# Sequential Replacements in a 76-Residue Minibinder against an Aeromonas START Domain-Containing Protein

The target was a START domain-containing protein from Aeromonas.

Target sequence: MLMEPQHKHKRSELSVMTRYAALVMALISFASWAGTWQLRQGDEGVMLWTQPHPPTSFQALRLEMRVNADPGALITVLRNTARHEEWLPQSREVRVLARSGPDDDLVYTRLASPWPVQDRELITRSHLSRRIDCGLTLEVWAEPNALPLHAGLFRIQESAGRWEALPQRDGSTLVRLETYTNPGNNLPGWLVNPIAIKAAVGSFKAIRRLMEAEPRVAATPGLLGSDPRCSAT

Starting binder sequence: SSEELEAVAIITIAIMEAEDDEDDDKREKKIAKIAILIRILQQMSDDDEDEFDKDFREKLLKFLMKLLEKLKKKDQ

Co-folded model of the target and the binder:
């Protein structure tokens, strides 16, 4: 009994159909994500924009501020788990679960809510990289299955962010964050989005204060391997 | 004020996340809390509100009124 050419033929037909369907799906997805950012706040040097993030009613946020500090100060502040409440006052527990080399962390965060709102928990992986302009990028994304669920807490399923620290000609740093978090599908976005905006602006102001308290020659966190183009002279 | 508006929004989320309770006493307490929030929103000064806060307050007020009506109809 010979293996039939029909089996080989069926595999070819399925592969072609699968590739065609994938191409169509990619085109649709690309067009769906072509929204524009809308400016919501421009006060006290913190700029905030919002963008729809279908299919949910929760908005993506973009924040920017100029900070009188070196780019590395951002990473120093964000990775100082002992002082997390100073810029994220709702945080009650921040714990590094794992490090995959000097550039990648897996972090557990528990976020308190005013009673009786259910506390949230978030597990995020981050990846730190150096930009060609010697600035820094920190990408952050949820990995909700990295730990068993904790009773009485809501495990955030969708969260992603990109931090950028962009050196400026005048020696300052432009700090940018683009982020999206789904706090729970049973909550309406029109109710949650204003709260998230206010919290994000408050965090940005605190981060600016903390960064400006760092020495100008603060060590680049982890010193991700030396980069001769970006020597700390 | 913007701070009062945020506080009402947070308490509303808490009410929404609380499990529905068939207990008439707990339902009456929820109704009373919502009525207080509605009164607070109705008494807020709008002199220092921007258009965003005004729109949010109106949406929150309408939502709470609908929620109150729903809970009172369950007594039937």
């Amino acid at each position: 009994m010979l293996m039939e050419p029909q089996h080989k033929h069926k595999r070819s037909e399925l592969s072609v159909m699968t590739r065609y369907a994938a191409l169509v799906m990619a085109l649709i997805s690309f067009a769906s994500w072509a929204g524009t950012w809308q400016l919501r706040q421009g006060d006290e040097g913190v700029m905030l924009w919002t963008q729809p993030h279908p299919p949910t009613s929760f908005q993506a946020l973009r924040l920017e501020m100029r900070v009188n500090a070196d780019p590395g100060a951002l990473i120093t502040v964000l990775r100082n788990t002992a002082r997390h409440e100073e810029w994220l006052p709702q945080s009650r527990e921040v714990r590094v679960l794992a490090r995959s080399g000097p550039d990648d962390d897996l972090v557990y965060t528990r976020l308190a809510s005013p009673w009786p709102v259910q506390d949230r928990e978030l597990i995020t992986r981050s990846h730190l990289s150096r930009r060609i302009d010697c600035g820094l990028t920190l990408e952050v994304w949820a990995e909700p299955n990295a730990l068993p669920l904790h009773a009485g807490l809501f495990r955030i399923q969708e969260s992603a962010g990109r931090w950028e620290a962009l050196p400026q000609r005048d020696g300052s740093t432009l700090v940018r964050l683009e982020t999206y978090t789904n706090p729970g599908n049973n909550l309406p976005g029109w109710l949650v989005n204003p709260i998230a905006i206010k919290a994000a602006v408050g965090s940005f102001k605190a981060i600016r204060r903390l960064m400006e308290a760092e020495p100008r020659v603060a060590a680049t966190p982890g010193l991700l391997g030396s980069d001769p183009r970006c020597s700390a002279t | 004020s913007s701070e009062e508006l945020e506080a009402v929004a947070i308490i509303t989320i808490a009410i929404m996340e609380a499990e529905d309770d068939e207990d008439d006493d707990k339902r009456e307490k929820k109704i009373a809390k919502i009525a207080i929030l509605i009164r607070i929103l109705q008494q807020m000064s709008d002199d220092d509100e921007d258009e965003f806060d005004k729109d949010f307050r109106e949406k929150l007020l309408k939502f709470l009124m609908k929620l109150l009506e729903k809970l009172k109809k369950k007594d039937q």

All structures and outcomes below are computed predictions of interface quality, and none has been tested by experiment.

1. The first candidate carried p.Lys33Leu, in the binder's second helix, and the replacement was predicted to stabilize the complex. The starting design had no reliable modelled pose, so the old role of Lys33 could not be read. The new Leu33 made no lasting contact with the target, and the contacts therefore left the gain unexplained. Leu33 was carried forward in the current lead.

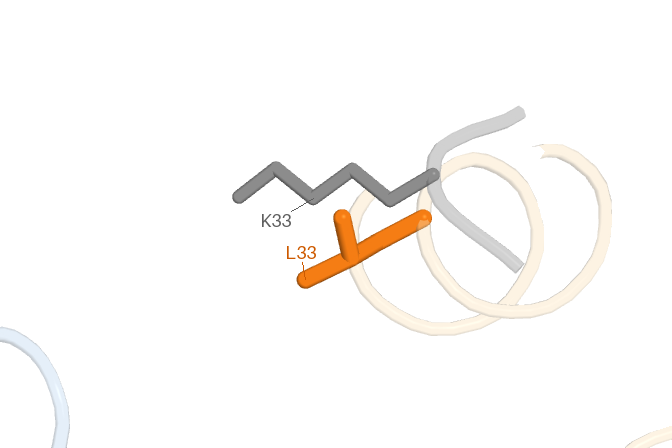
Close-up of p.Lys33Leu, with the old side chain in gray and the new one in orange; no target residue is close enough to be drawn. The close-ups each come from a single predicted structure, whose polar contacts are dashed; the description keeps to bonds found in a majority of the models.

2. The next candidate tested p.Phe56Tyr, in the binder's third helix, and the calculation favored it. Phe56 had lain against the target's Trp190, Leu191 and Pro194. Tyr56 kept all three contacts and added a side-chain hydrogen bond to the backbone of target Leu191. Since this was the only replacement, the gain probably reflected the added polar hydroxyl on an aromatic ring that still suited a greasy surface. Tyr56 joined the current lead.

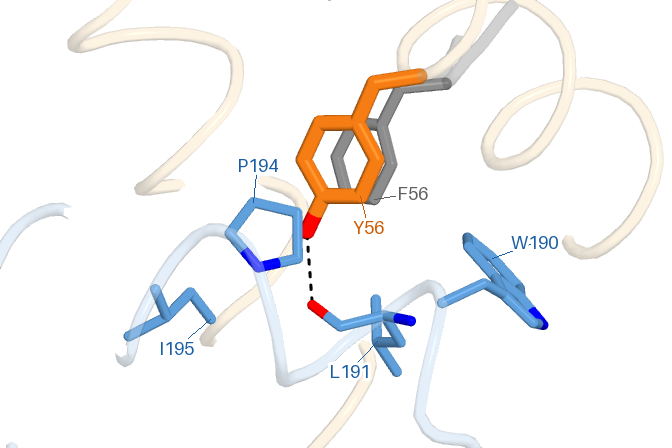
Close-up of p.Phe56Tyr with target residues Trp190, Leu191, Pro194 and Ile195.

3. Three replacements were combined next: p.Ile11Leu in helix 1, p.Lys29Arg in helix 2 and p.Leu60Ile in helix 3. Together they were computed to be favorable. Leu11 gained contact with target Pro116, which Ile11 had not held steadily. Ile60 kept its predecessor's contact with target Trp190 and also reached Leu191, while position 29 had no stable target contact before or after. The extra nonpolar contact may have helped, but the replacements were not separated. All three were kept.

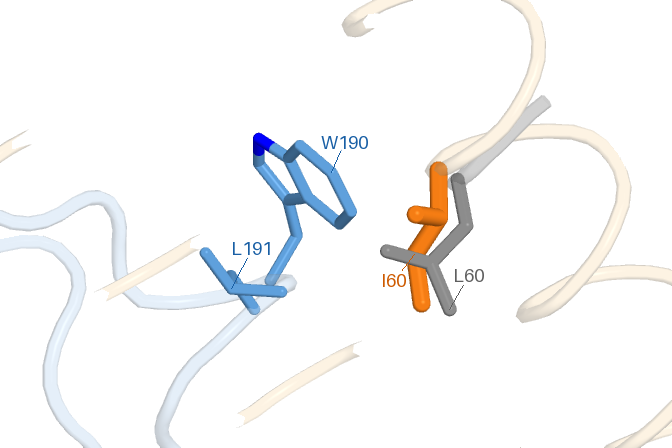
Close-up of p.Leu60Ile with target residues Trp190 and Leu191.

4. This candidate paired p.Ala14Gly in helix 1 with p.Glu49Leu in a binder loop, and the pair was predicted to stabilize the complex. The contacts did not show why. Ala14 had rested on the target's Pro116 and Val117, whereas Gly14, lacking a side chain, only grazed them. Neither Glu49 nor Leu49 held a steady contact with the target. Both replacements entered the current lead.

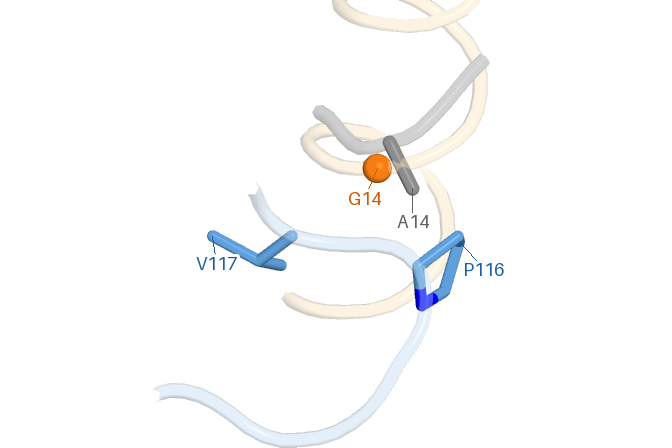
Close-up of p.Ala14Gly with target residues Pro116 and Val117.

5. With p.Ala9Phe and p.Leu11Val in helix 1 and p.Phe63Leu in helix 3, the candidate was predicted to destabilize the complex strongly. Phe9 still met target Ile195, as Ala9 had, and Leu63 still met target Trp190, as Phe63 had. Val11 lost the slight contact of Leu11 with target Trp115 and kept only a light touch on Pro116. Elsewhere, binder Met16 came away from target Pro188. The bulk of Phe9 may have been hard to accommodate, though the trial could not single it out. The current lead was unchanged.

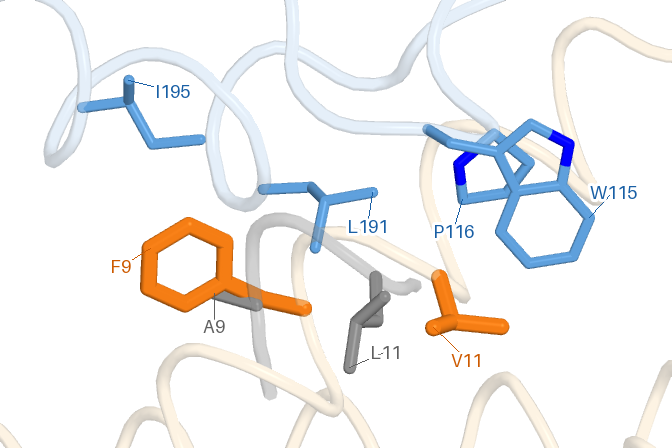
Close-up of p.Ala9Phe and p.Leu11Val with target residues Trp115, Pro116, Leu191 and Ile195.

6. The pairing of p.Ala9Asp in helix 1 with p.Tyr56Phe in helix 3 was strongly disfavored by the calculation. In the current lead, Ala9 lay against target Ile195, and Tyr56 combined contacts to Trp190, Leu191 and Pro194 with its hydrogen bond to the Leu191 backbone. The candidate gave no dependable pose, so its new contacts could not be judged. A likely contributor was the negative charge of Asp9 beside a nonpolar target residue. Neither replacement was kept.

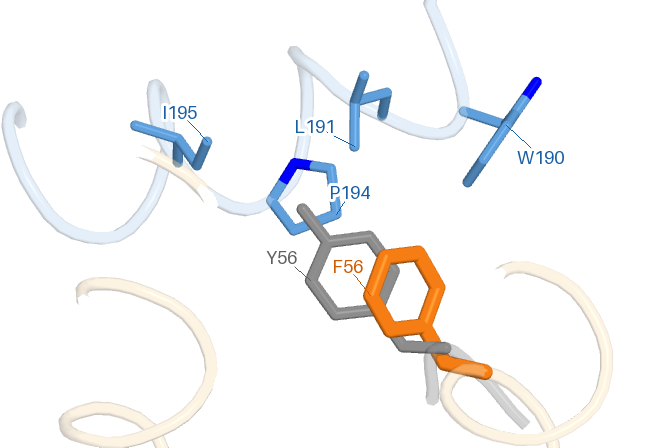
Close-up of p.Tyr56Phe, the variant laid onto the earlier design's pose, with target residues Trp190, Leu191, Pro194 and Ile195.

7. Combining p.Ala9Gly with p.Tyr56Leu was computed to be essentially neutral. Gly9 made only faint contact with target Leu191 and Ile195. Leu56 kept Pro194 but gave up Trp190, Leu191 and the hydrogen bond, and two other binder contacts disappeared: Ile13 with Val117 and Ile60 with Trp190. In exchange, binder Ser2 hydrogen-bonded to target Lys198, Glu17 met Leu187 and Leu33 met Pro116. These gains may have offset the losses. The current lead stayed in place.

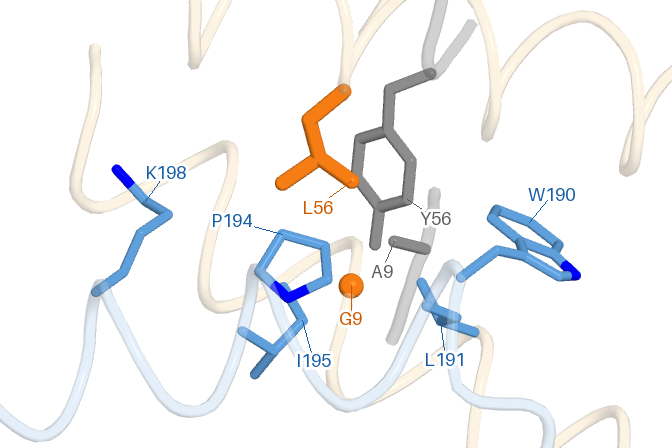
Close-up of p.Tyr56Leu and p.Ala9Gly with target residues Trp190, Leu191, Pro194, Ile195 and Lys198.

8. A candidate with p.Ser1Met, in the loop at the start of the binder, and p.Lys30Leu, in helix 2, was favored by the calculation. Neither original residue had a steady target contact. Met1 settled against target Pro194 and Lys198, and Leu30 against Trp115 and Pro116. Binder Arg29 also reached Trp115 and Leu33 reached Pro116, while Ile13 lost Val117 and Val192. The new nonpolar side chains plausibly suited this largely greasy surface, although their shares could not be divided. Both were carried forward.

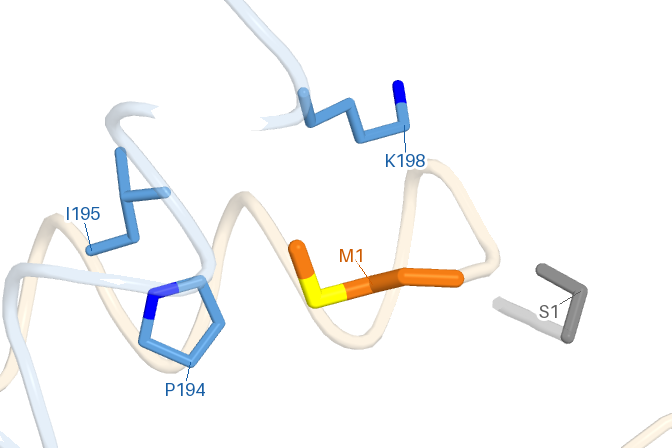
Close-up of p.Ser1Met, the old binder laid onto the new pose, with target residues Pro194, Ile195 and Lys198.

9. Tested alone in helix 3, p.Phe52Val was predicted to leave the complex about as stable as before. Phe52 had touched target Pro194, and the smaller Val52 had no steady target contact. The loss without a penalty suggested that this aromatic contact contributed little. Phe52 remained in the current lead.

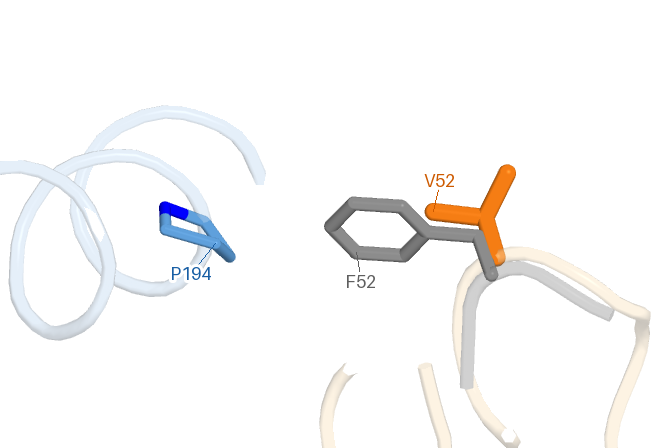
Close-up of p.Phe52Val with target residue Pro194.

10. Three replacements, p.Met1Asn in the first loop, p.Ala18Asn in helix 1 and p.Tyr56Trp in helix 3, were together computed to make almost no difference. Asn1 lost Met1's contacts with target Pro194 and Lys198. Asn18 turned a slight touch on Pro116 into a side-chain hydrogen bond to its backbone. Trp56 met Trp190, Pro194, Ile195 and Lys198, and its hydrogen bond went to the Trp190 backbone rather than that of Leu191. A salt bridge to target Lys198 passed from binder Glu6 to Asp53. Gains and losses may have balanced, and the current lead was retained.

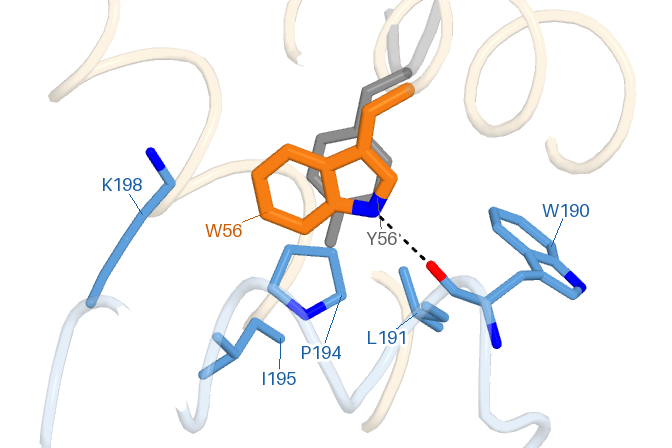
Close-up of p.Tyr56Trp with target residues Trp190, Leu191, Pro194, Ile195 and Lys198.

11. The single replacement p.Lys26Met, in helix 2, was neither favored nor disfavored by the calculation. Lys26 had only brushed target Trp115, whereas Met26 lay firmly against it. A nonpolar side chain beside an aromatic one is reasonable chemistry, but here the added contact brought no computed benefit. Lys26 was kept.

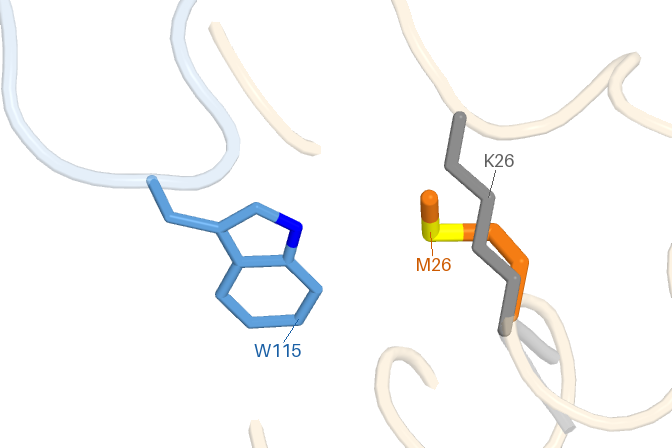
Close-up of p.Lys26Met with target residue Trp115.

12. Replacing two helix 1 residues, p.Glu6Thr and p.Met16Tyr, along with p.Tyr56Val in helix 3 was computed to be unfavorable. Thr6 still touched target Lys198 but, being uncharged, could not keep Glu6's salt bridge; binder Glu3 formed one instead. Tyr16 extended Met16's contact with Pro188 to Asn186 and Leu187. Val56 retained only Pro194, losing Trp190, Leu191 and the hydrogen bond. Met1 also left Lys198, while Glu17 gained Leu187. The reduced contact at position 56 was a plausible contributor, not an isolated cause. The current lead did not change.

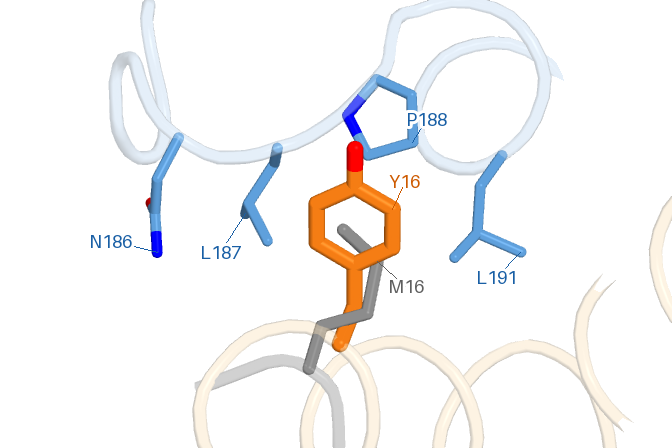
Close-up of p.Met16Tyr with target residues Asn186, Leu187, Pro188 and Leu191.

13. The combination of p.Ala9Met in helix 1 and p.Arg29Trp in helix 2 was predicted to destabilize the complex strongly. Locally, nothing seemed lost: Met9 met target Leu191 and Pro194 as well as Ile195, and Trp29 still met Trp115. Ile13 gained Val192, and the hydrogen bond of Tyr56 moved from the Leu191 backbone to that of Trp190. However, Leu30 lost both Trp115 and Pro116. The larger side chains may have disturbed neighboring contacts. Both were set aside.

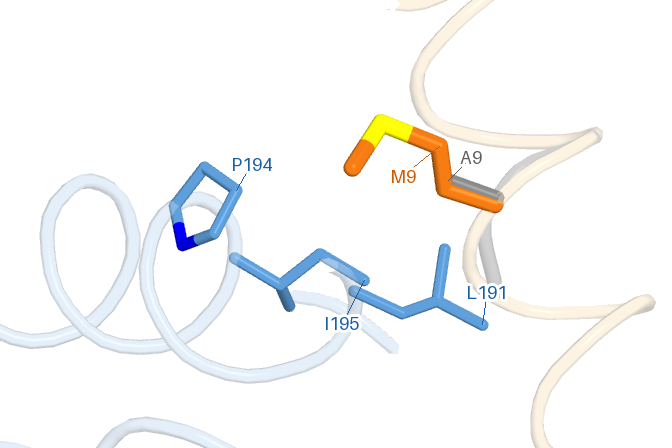
Close-up of p.Ala9Met, the old binder laid onto the new pose, with target residues Leu191, Pro194 and Ile195.

14. A candidate with p.Met1Asn in the first loop and p.Phe52Asp in helix 3 was disfavored by the calculation. Met1 had contacted target Pro194 and Lys198, and Phe52 had contacted Pro194; neither new residue held a steady target contact. Exchanging two nonpolar side chains for polar ones probably suited the area around Pro194 poorly. Met1 and Phe52 stayed in the current lead.

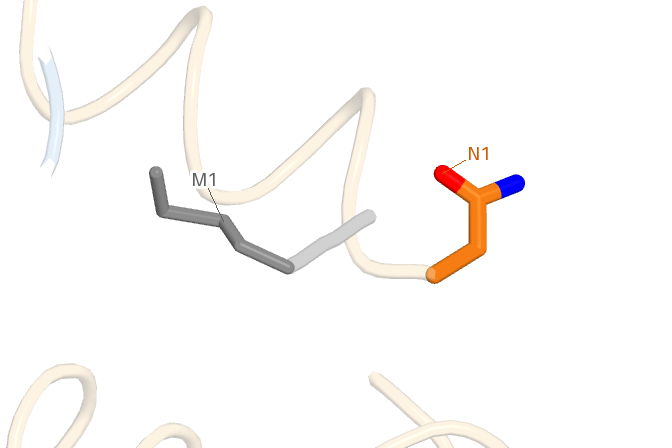
Close-up of p.Met1Asn, the old binder laid onto the new pose; no target residue is close enough to be drawn.

15. Three helix 1 replacements, p.Ile13Val, p.Met16Phe and p.Ala18Asn, were together predicted to stabilize the complex. Val13 preserved Ile13's contacts with target Leu187 and Leu191. Phe16 kept Pro188 and added Asn186 and Leu187, while Asn18 replaced a light touch on Pro116 with a side-chain hydrogen bond to its backbone. The broader aromatic contact and the new hydrogen bond both offered plausible reasons, but neither was isolated. All three replacements entered the current lead.

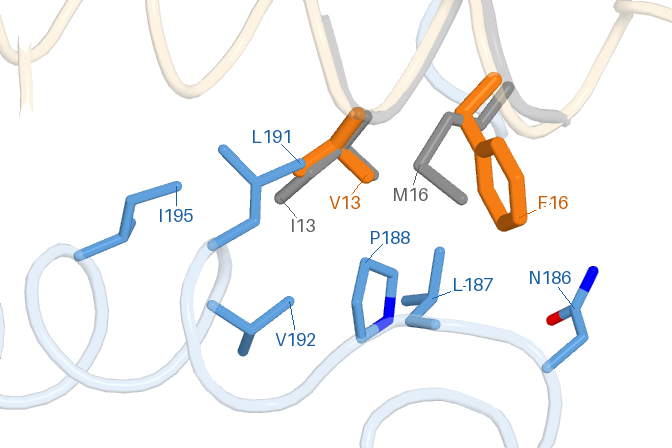
Close-up of p.Ile13Val and p.Met16Phe with target residues Asn186, Leu187, Pro188, Leu191, Val192 and Ile195.

16. Pairing p.Arg29Lys in helix 2 with p.Tyr56Gln in helix 3 was computed to be highly unfavorable. Arg29 had lain against target Trp115, and Tyr56 had held Trp190, Leu191, Pro194 and the Leu191 backbone. No trustworthy pose emerged for the candidate, so the fate of these contacts was unknown. Gln56 is polar but not aromatic, which probably made it a poor substitute on this nonpolar patch. The current lead kept Arg29 and Tyr56.

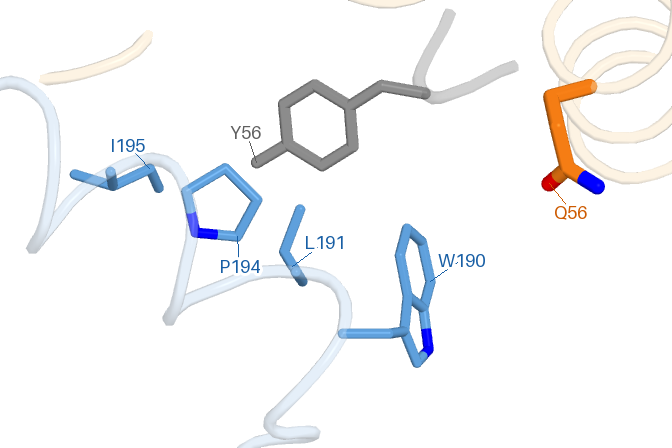
Close-up of p.Tyr56Gln, the variant laid onto the earlier design's pose, with target residues Trp190, Leu191, Pro194 and Ile195.

17. With p.Ala9Ile and p.Glu17Tyr in helix 1 and p.Phe63Leu in helix 3, the candidate was strongly disfavored by the calculation. Ala9 had met target Ile195, and Phe63 had met Trp190. Glu17 had made a side-chain hydrogen bond to the Gln118 backbone and a salt bridge with Arg120. The model gave no clear pose for the replacements. Tyrosine lacks the negative charge needed for that salt bridge, a likely part of the penalty. None of the three was retained.

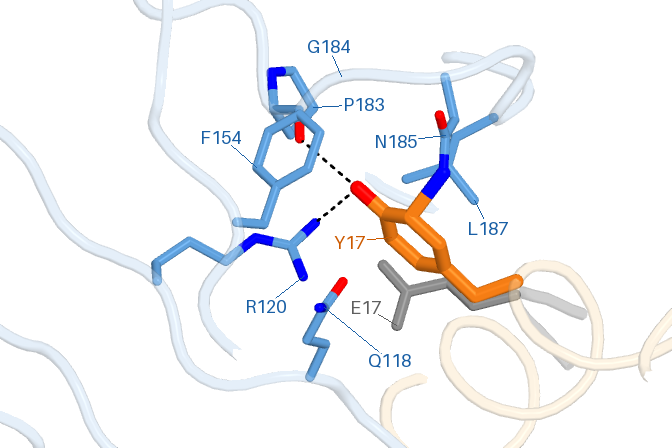
Close-up of p.Glu17Tyr with target residues Gln118, Arg120, Phe154, Pro183, Gly184, Asn185 and Leu187.

18. Another candidate joined p.Met1Asp in the first loop, p.Glu6Thr in helix 1 and p.Phe63Leu in helix 3, and was predicted to destabilize the complex strongly. Met1 had touched target Pro194 and Lys198, Glu6 had paired with Lys198 through a salt bridge, and Phe63 had lain against Trp190. Once more the pose was too uncertain to show what replaced these contacts. Loss of Glu6's charge opposite Lys198 was one plausible factor among three changes. The current lead was left as it stood.

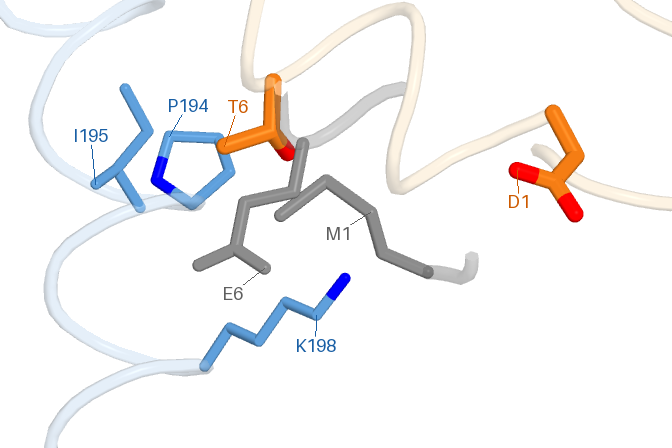
Close-up of p.Glu6Thr and p.Met1Asp with target residues Pro194, Ile195 and Lys198.

The overall best was the candidate from paragraph 15, predicted to be far better than the starting design.

Final binder sequence: MSEELEAVAILTVGIFENEDDEDDDKRERLIALIAILIRILQQMSDDDLDEFDKDYREKILKFLMKLLEKLKKKDQ

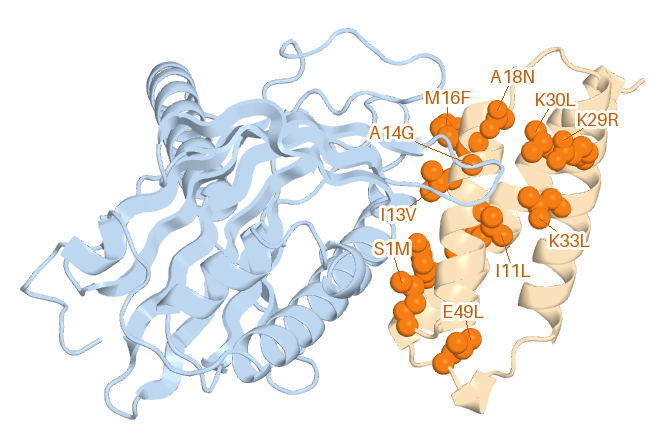
The whole final complex, with the target in pale blue, the binder in pale orange and the side chains that differ from the start as orange spheres.

**What this target wanted from a binder**

The predictions favored a largely nonpolar interface with a few well-placed polar contacts. Position 56, facing target Trp190, Leu191 and Pro194, had the clearest evidence: tyrosine outperformed phenylalanine when tested alone. Tryptophan and leucine appeared in neutral combinations, so tyrosine was not strictly required, while valine and glutamine appeared only in unfavorable ones.

Position 9, against target Ile195, was best left small. Alanine was kept and glycine was tolerated in a neutral pair, whereas every combination with Phe, Asp, Met or Ile there was strongly disfavored. Phe63, on target Trp190, was also worth keeping, since all three combinations with leucine fared much worse, though always alongside other changes.

Around target Trp115 and Pro116, the predictions supported leucine at positions 30 and 33, with only the position 33 change tested alone. Near Pro194 and Lys198, Met1 was a reasonable choice; asparagine there gave mixed results. An aromatic Phe16 by Asn186, Leu187 and Pro188 and an Asn18 able to hydrogen-bond to the Pro116 backbone came with a favorable combination, their separate value unproven.

Acidic side chains suited the basic target residues: Glu6 opposite Lys198 and Glu17 opposite Arg120. Removing either charge occurred only in unfavorable combinations. The predictions advised against bulk or charge at position 9 and against giving up the aromatic ring at position 56 without compensation elsewhere. They also cautioned against counting contacts alone, since Met26 gained one without benefit and Val52 lost one without cost.